# Side-chain substitutions in a minibinder against an XRE family regulator

The target is an XRE family transcriptional regulator from Opitutaceae, possibly a single domain of that protein. Its site is a largely helical surface on which acidic side chains flank hydrophobic patches. The binder has 63 residues and forms two helices joined by a short loop.

Target sequence: MSTAEQIKTRRESLGLDPKKMAVSLAMNEPSYWDLEGHDDELSDVAEFSQAIHLSQLLGVRLLALLEENFDYVKSRRLSFQDLHEMILRKISDGELKKDELSWDIDEFLEAPTIGFEYPILFLKLISPEVGFDWREVVAKYEDSELGWPKLE

Starting binder: MTDREFKLHRIERLEGKVAQLKRFIEGVKKKAGDSERGKALIERIEKNIEKFENIIEEIKKQL

In silico complex, binder last:
């Protein structure tokens, strides 16, 4: 079942109103309908915070909605803080050169929480450059037992 | 909202994402455009821009 179909089917099975979903996600109603209508909206267009919140409202893991395999038992979790420290350590060790990093890394290093405002696509784009698996970040924040991540 | 209005809204959102990705490329070119890492990143971003532009074009044909 595709990502958009899973979102719609799960919302309907829970009896949730699309207008209330949009309000809860801090998006306008047409943007919410796009999530149920198009398979690439969740990963490529929605803000990371909105994608995490959607998965929690639906009671399903975000990586499952994205149709990703992930070993939750053996794999690490990376917060944006952990990623920030990893990047700084790699620069200090000479594994990364700051002059060879994209501008988006500089912005992230100044304000790591900006990562919640970008789509998951952003993580996918930079992960080979930095050397992490973007799914490790998604897995950190999708844990429904811990509730919604703080947006500070 | 009409079907036409939904399509126009989606075009606007996708055009915003294309603009965001184009600004991203400008930053990479300024800082790392000559490096192999920078070139690889630019190529990945360009593939995503092309994907969104194709979607936008298909929606426009339906207006």
């Amino acid at each position: 079942m595709s990502t958009a179909e899973q979102i719609k089917t799960r919302r309907e099975s829970l009896g949730l109103d699309p207008k209330k979903m949009a309000v809860s996600l801090a998006m306008n109603e047409p943007s919410y309908w796009d999530l149920e209508g198009h398979d690439d909206e969740l990963s490529d267009v929605a803000e990371f915070s909105q994608a995490i919140h959607l998965s929690q409202l639906l009671g399903v893991r975000l990586l499952a909605l994205l149709e990703e395999n992930f070993d939750y038992v053996k794999s690490r979790r990376l917060s944006f803080q952990d990623l920030h420290e990893m990047i700084l350590r790699k620069i200090s060790d000479g594994e990364l050169k700051k002059d060879e990093l994209s501008w988006d890394i500089d912005e992230f290093l100044e304000a790591p929480t900006i990562g919640f405002e970008y789509p998951i696509l952003f993580l996918k784009l930079i992960s080979p450059e930095v050397g992490f698996d973007w799914r490790e970040v998604v897995a950190k924040y999708e844990d429904s037992e811990l509730g919604w991540p703080k947006l500070e | 909202m009409t079907d036409r209005e939904f399509k126009l809204h989606r075009i606007e959102r996708l055009e915003g994402k294309v603009a965001q990705l184009k600004r991203f490329i400008e930053g990479v070119k300024k800082k790392a455009g000559d490096s192999e890492r920078g070139k690889a990143l630019i190529e990945r971003i360009e593939k995503n821009i092309e994907k969104f532009e194709n979607i936008i074009e298909e929606i426009k044909k339906q207006l």

All structures and binding outcomes described here are computed, not measured. Substitutions are always in the binder, and each mutant is made from, and compared with, the parent, meaning the best design so far.

## The interhelical loop and adjoining turns

The first mutant combines G27→Y, A32→S and R44→Y. In the parent, G27 grazes target W103, A32 rests on target E100, and R44 lies against target P128 while hydrogen-bonding to the backbone of L125. With these substitutions, predicted affinity falls. No reliable binding pose emerges. Tyrosine cannot reproduce arginine's reach and charge, which may contribute.

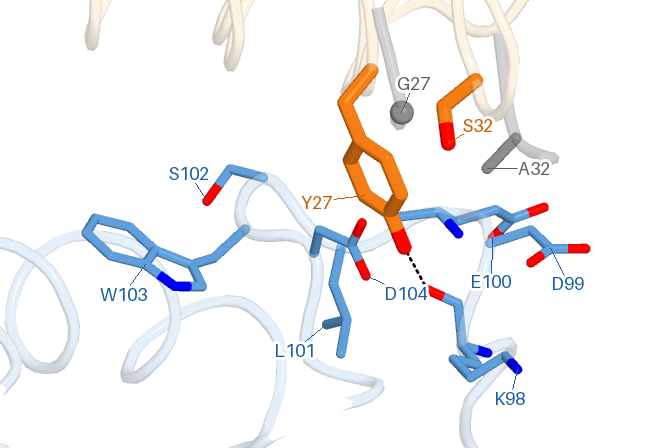
G27→Y and A32→S near target E100 and W103, with old side chains gray, new ones orange and target residues blue. Here and below, any dashes link polar atoms that lie close in one sampled model; the text counts only contacts that most of the models share.

K31→Y and L41→F replace a lysine that touches target D99 and pairs with D106, and a leucine that meets target L125. Modelled recognition is poorer than in the parent. The complex has no dependable arrangement; lost charge pairing and crowding by the rings are both possible causes.

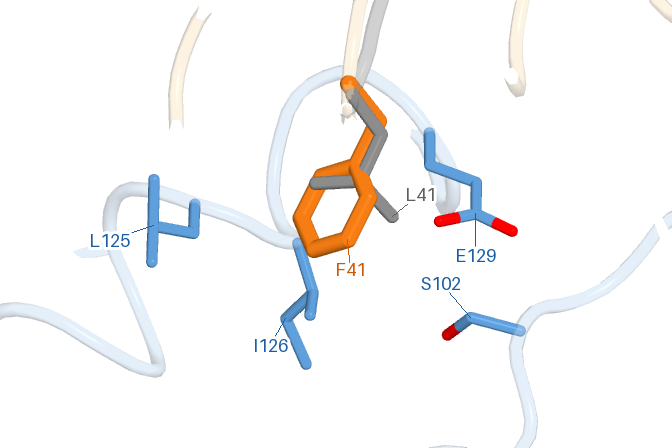
L41→F laid onto the parent's pose, near target S102, L125 and E129.

F24→K is paired with G27→A. F24 sits against target W103, D104, F122 and L125, beside the glancing contact of G27. Expected affinity moves downward, and the pose is uncertain. A charge probably suits this mostly hydrophobic patch poorly, although the alanine could also be responsible.

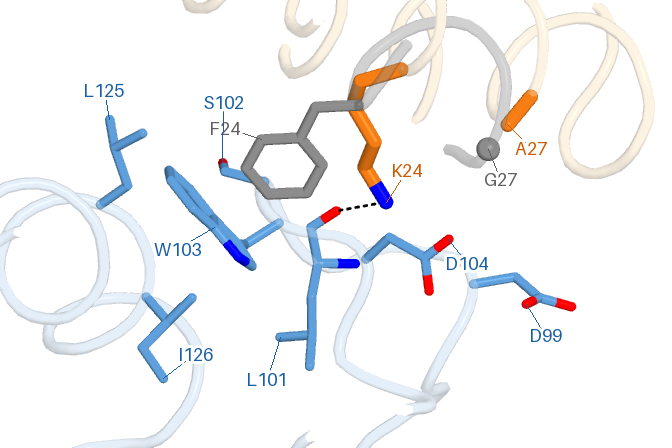
F24→K and G27→A near target W103, D104 and L125.

## The outer ends of the helices

R10→A and F52→L alter both helices. R10 contacts target D34, hydrogen-bonds to H38 and forms salt bridges with D40 and E41, while F52 covers target D44 and L121. The prediction classifies this mutant as affinity-reducing. It yields no trustworthy pose, plausibly because alanine cannot engage the acidic cluster and leucine offers less surface than phenylalanine.

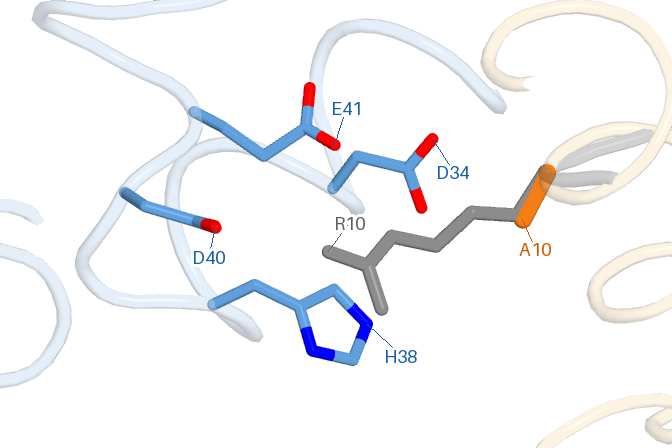
R10→A laid onto the parent's pose, facing target D34, H38, D40 and E41.

N48→Y and F52→M change two residues that share target L121, with F52 also reaching target D44. Predicted affinity drops, and the binder's placement is unresolved. Tyrosine may be too bulky here, or methionine may replace the flat ring poorly.

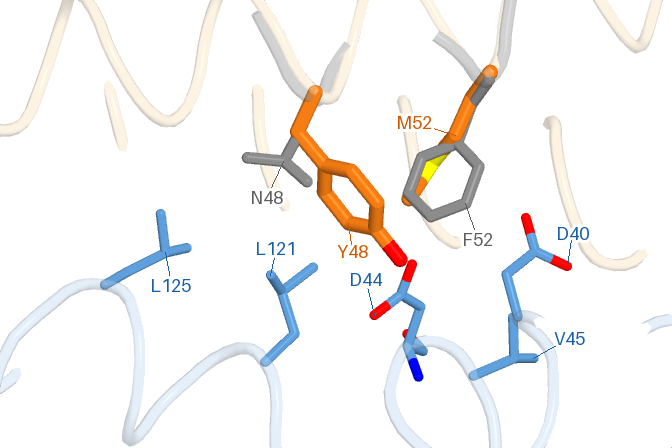
N48→Y and F52→M laid onto the parent's pose, near target D44 and L121.

G27→A returns with I45→K, altering the residues next to target W103 and L125, respectively. Computed recognition is weaker than the parent's. Again there is no credible pose. Lysine is an unlikely partner for leucine, but every replacement of G27 also accompanies a decline, so the cause remains ambiguous.

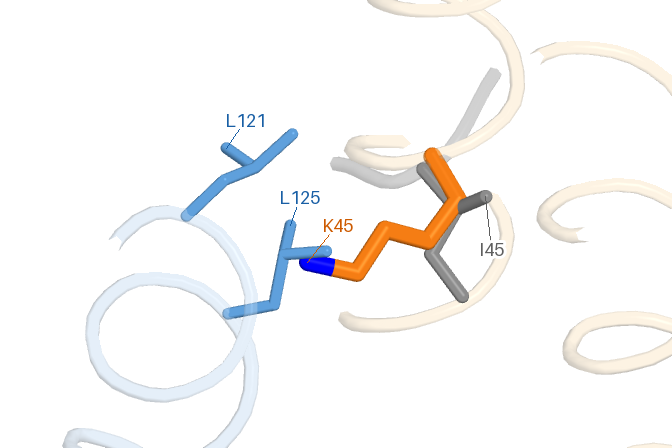
I45→K laid onto the parent's pose, beside target L121 and L125.

The next mutant carries M1→F, H9→N and N48→Q. M1 and H9 both touch target P30, H9 hydrogen-bonds to target S31, and N48 meets target L121. Predicted affinity moves sharply upward, and this mutant becomes the parent. F1 spans target E29 and P30, N9 hydrogen-bonds to target N28 as well as S31, and Q48 stays on target L121. Broader coverage around the proline may help, though no substitution is isolated.

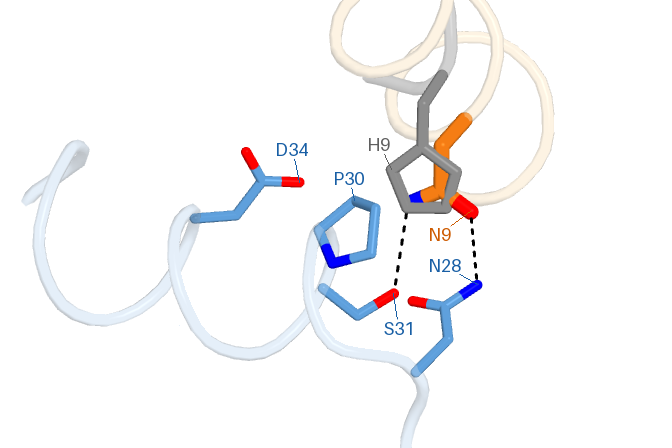
H9→N among target N28, P30 and S31.

F6→M and K17→I follow. F6 lies on target P30 and W33, and K17 on target V45 and P119. The pair is computed to be affinity-enhancing and is carried forward. Both new residues keep the same partners, so the contacts alone do not explain the gain. Isoleucine may suit its nonpolar neighbors better than a charged lysine does.

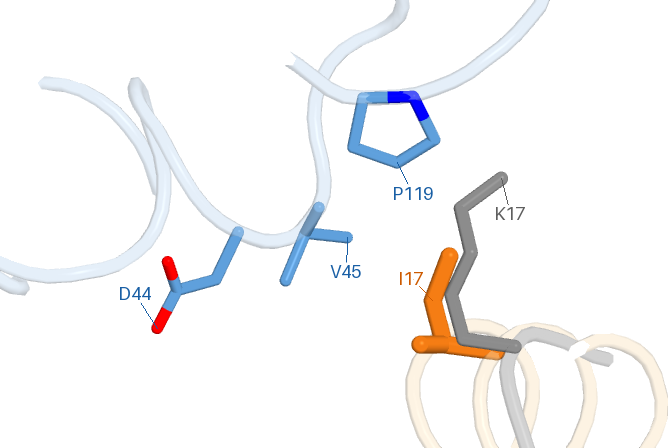
K17→I beside target V45 and P119.

## The hydrophobic center and its borders

F24→M is combined with I45→V. In the current parent, F24 contacts target F122 and I126, whereas I45 only brushes target L125. Predicted affinity rises, and both substitutions are retained. M24 lies against target S102 and F122, and V45 settles onto target L125. Unlike the earlier lysines, these residues stay hydrophobic, and their slimmer shapes may let the helices seat more closely.

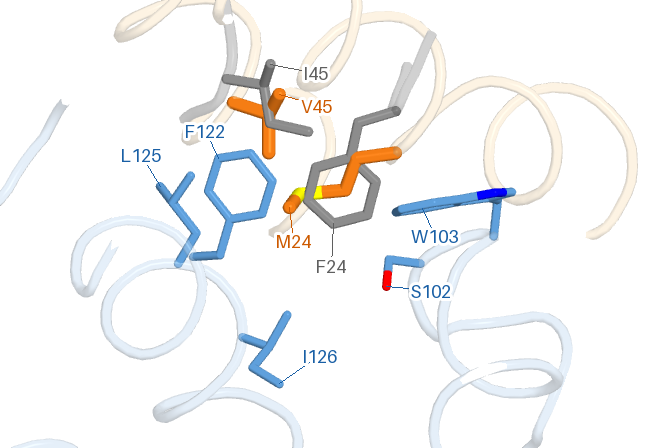
F24→M and I45→V near target S102, F122 and L125.

F1→Y, R23→Q and R37→K are introduced together. F1 covers target E29 and P30, and R23 skims target W103. R37 hydrogen-bonds to the backbone of target E95, touches L96 and E129, and forms a salt bridge with E100. Modelled recognition is about equal to that of the parent, which is kept. Y1 preserves the ring contacts and Q23 has no persistent partner. K37 keeps the backbone bond but loses target L96 and the salt bridge, suggesting that a long cation can partly stand in for arginine.

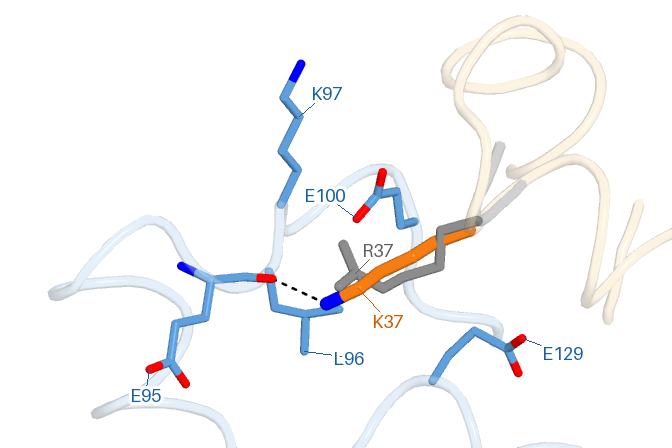
R37→K near target E95, L96, E100 and E129.

I17→M and A32→V replace residues resting on target V45 and on target D99 and E100, respectively. Expected affinity hardly moves, and the parent stands. M17 shifts to target P119 and F122, V32 scarcely reaches target E100, and binder K31 gains a salt bridge with target D99. These gains and losses may cancel.

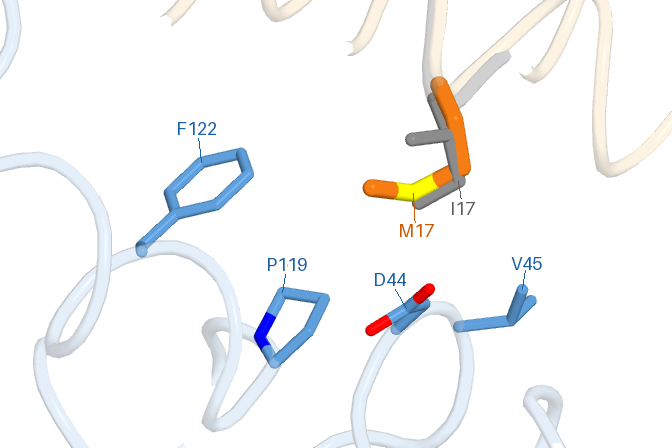
I17→M near target V45, P119 and F122.

L14→A accompanies R44→F. L14 lightly touches target E41 and V45. R44 bonds to the backbone of target L125, lies on P128 and now pairs with E129. The mutant is predicted to be strongly affinity-reducing. A14 makes no steady contact, and F44 retains only packing on target L125. Binder R10 also loses its salt bridge to target D40, and binder R13 those to target D34 and E41, suggesting a disturbance across the interface.

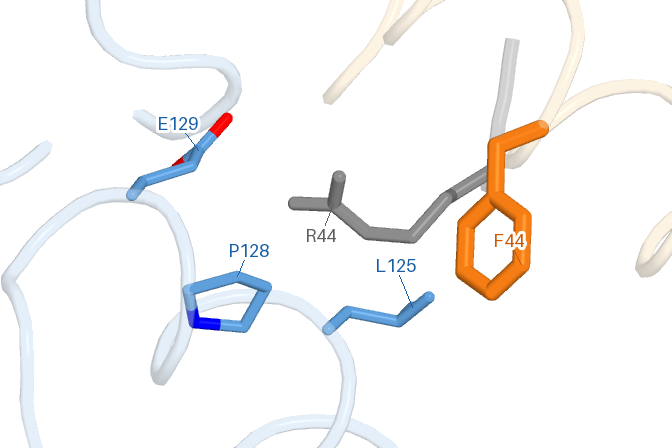
R44→F beside target L125, P128 and E129.

R23→L and V28→H change a residue at the edge of target W103 and one lying against target L101. Predicted affinity declines. L23 remains marginal, while H28 contacts target E100 and L101 and hydrogen-bonds to the L101 backbone. However, binder A32 loses target E100 and binder K51 its salt bridge to target D40. The larger histidine may gain its bond at the expense of the overall fit.

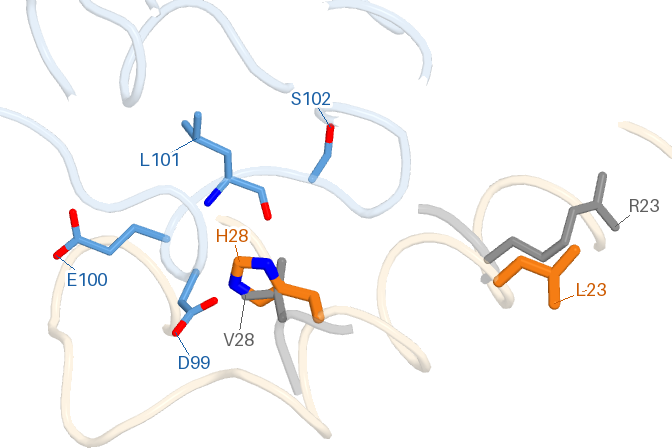
V28→H and R23→L, with target D99, E100, L101 and S102 drawn.

## The polar flanks

R37→M and L41→R move a positive charge along the second helix. R37 engages target E95, L96, E100 and E129, while L41 loosely borders target E100, S102, L125 and E129. Computed recognition is poorer than in the parent. M37 merely touches target E100. R41 bonds to the backbone of target E100 and pairs with E129, but binder V45 leaves target L125. The relocated charge apparently does not compensate for what is lost.

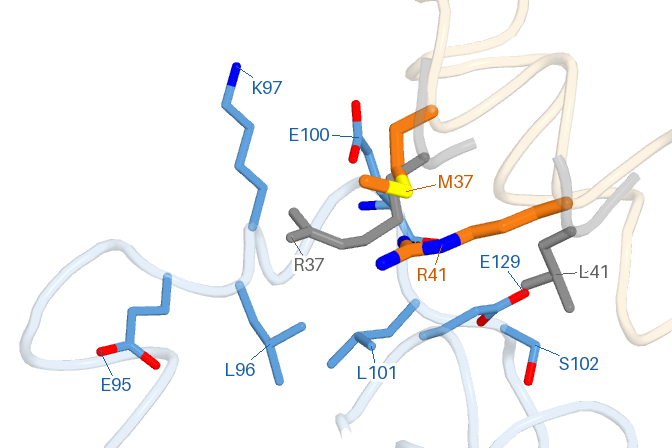
L41→R and R37→M near target E95, E100 and E129.

I17→M, R37→L and F52→N alter the contacts with target V45, the acidic pocket around target E100, and target D44 and L121, respectively. Predicted affinity moves steeply downward. M17 again reaches target P119 and F122, L37 touches only target E129, and N52 has no stable partner, although binder Q48 gains a hydrogen bond to target D44. Since M17 was tolerated earlier, the missing charge and ring are the likelier causes.

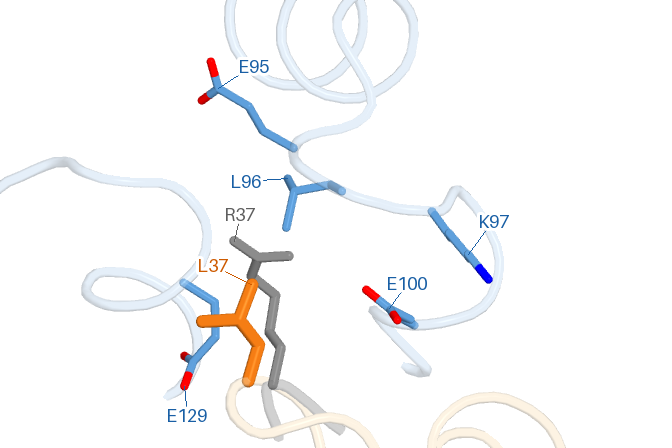
R37→L near target E95, L96, E100 and E129.

M6→I is joined by R13→A and R44→T. M6 covers target P30 and W33. R13 hydrogen-bonds to target S31, touches V45 and pairs with D34 and E41, while R44 engages target L125, P128 and E129. The prediction is strongly affinity-reducing. I6, A13 and T44 only graze target P30, V45 and L125, respectively. Shortening the arginines probably removes polar anchors from both helices.

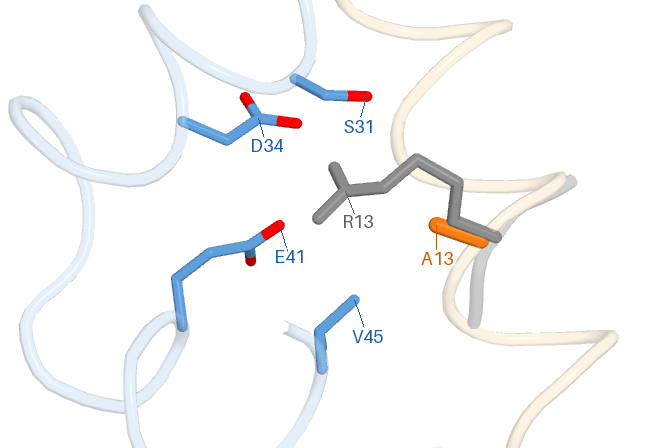
R13→A facing target S31, D34, E41 and V45.

N9→H and V28→T replace an asparagine that touches target P30 and bonds to N28 and S31, and the valine on target L101. Predicted affinity holds roughly steady, so the parent remains. H9 keeps only target P30, T28 moves to target S102, and binder K31 gains bonds to the backbone of target K98 and L101. The N9 hydrogen bonds seem dispensable, or their loss is offset.

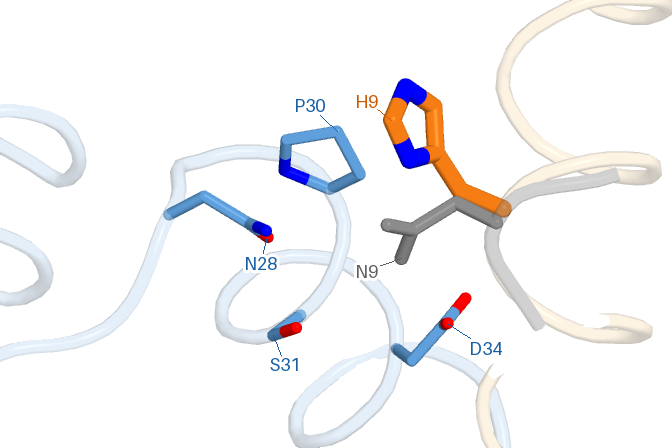
N9→H near target N28, P30 and S31.

V28→A, R37→H and L41→F modify the valine on target L101, the arginine in the target E100 pocket and the leucine loosely bordering target L125. Modelled recognition falls below the parent's. A28 loses steady contact, H37 hydrogen-bonds to target E100 without a salt bridge, and F41 meets target S102 and L125. Binder S35 loses its bond to target E100, and binder R44 its pairing with target E129. The added ring apparently cannot offset a thinner polar network.

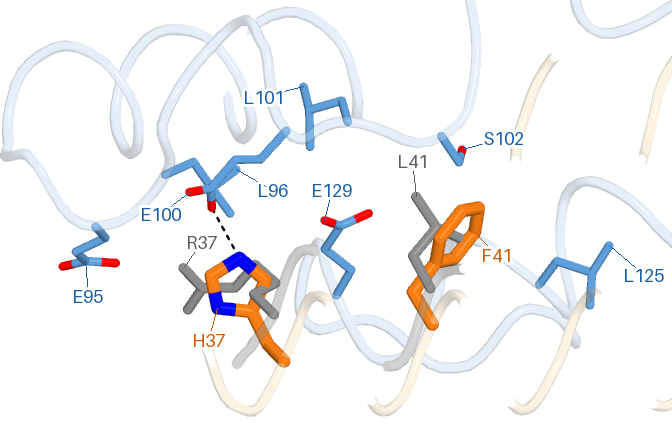
R37→H and L41→F near target E100, S102, L125 and E129.

## What the predictions favor at this site

The best design carries M1→F, F6→M, H9→N, K17→I, F24→M, I45→V and N48→Q. Its interface is modelled with confidence, and it is predicted to bind far better than the starting binder.

Final binder: FTDREMKLNRIERLEGIVAQLKRMIEGVKKKAGDSERGKALIERVEKQIEKFENIIEEIKKQL

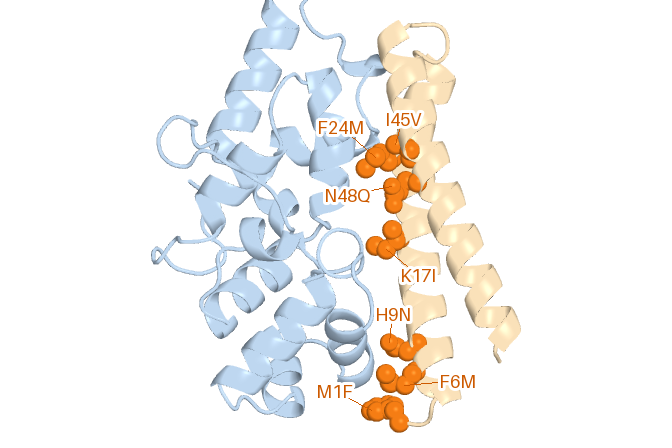
The final complex, with the target pale blue, the binder pale orange and side chains that differ from the start as orange spheres.

The predictions favor long cationic side chains on the acidic flanks. Binder R10 and R13 serve target D34, D40 and E41, while binder R37 and R44 serve target E100, E129 and nearby backbone. Lysine appears acceptable at binder position 37, but every mutant that puts a neutral residue at one of these positions fares worse.

Between the flanks, the models favor moderately sized hydrophobic residues: isoleucine or methionine at binder position 17 near target V45 and P119, M24 on target F122, and V45 on target L125. Binder position 28 accepts valine or threonine. Toward the ends, the preferred arrangement has an aromatic residue at binder position 1 and M6 around target P30, with binder Q48 and F52 on target L121.

The changes to avoid in the binder are lysine at 24 or 45, larger residues at 27 or 41, and loss of the ring at 52. Because substitutions were always tested in combination, each of these preferences is an inference.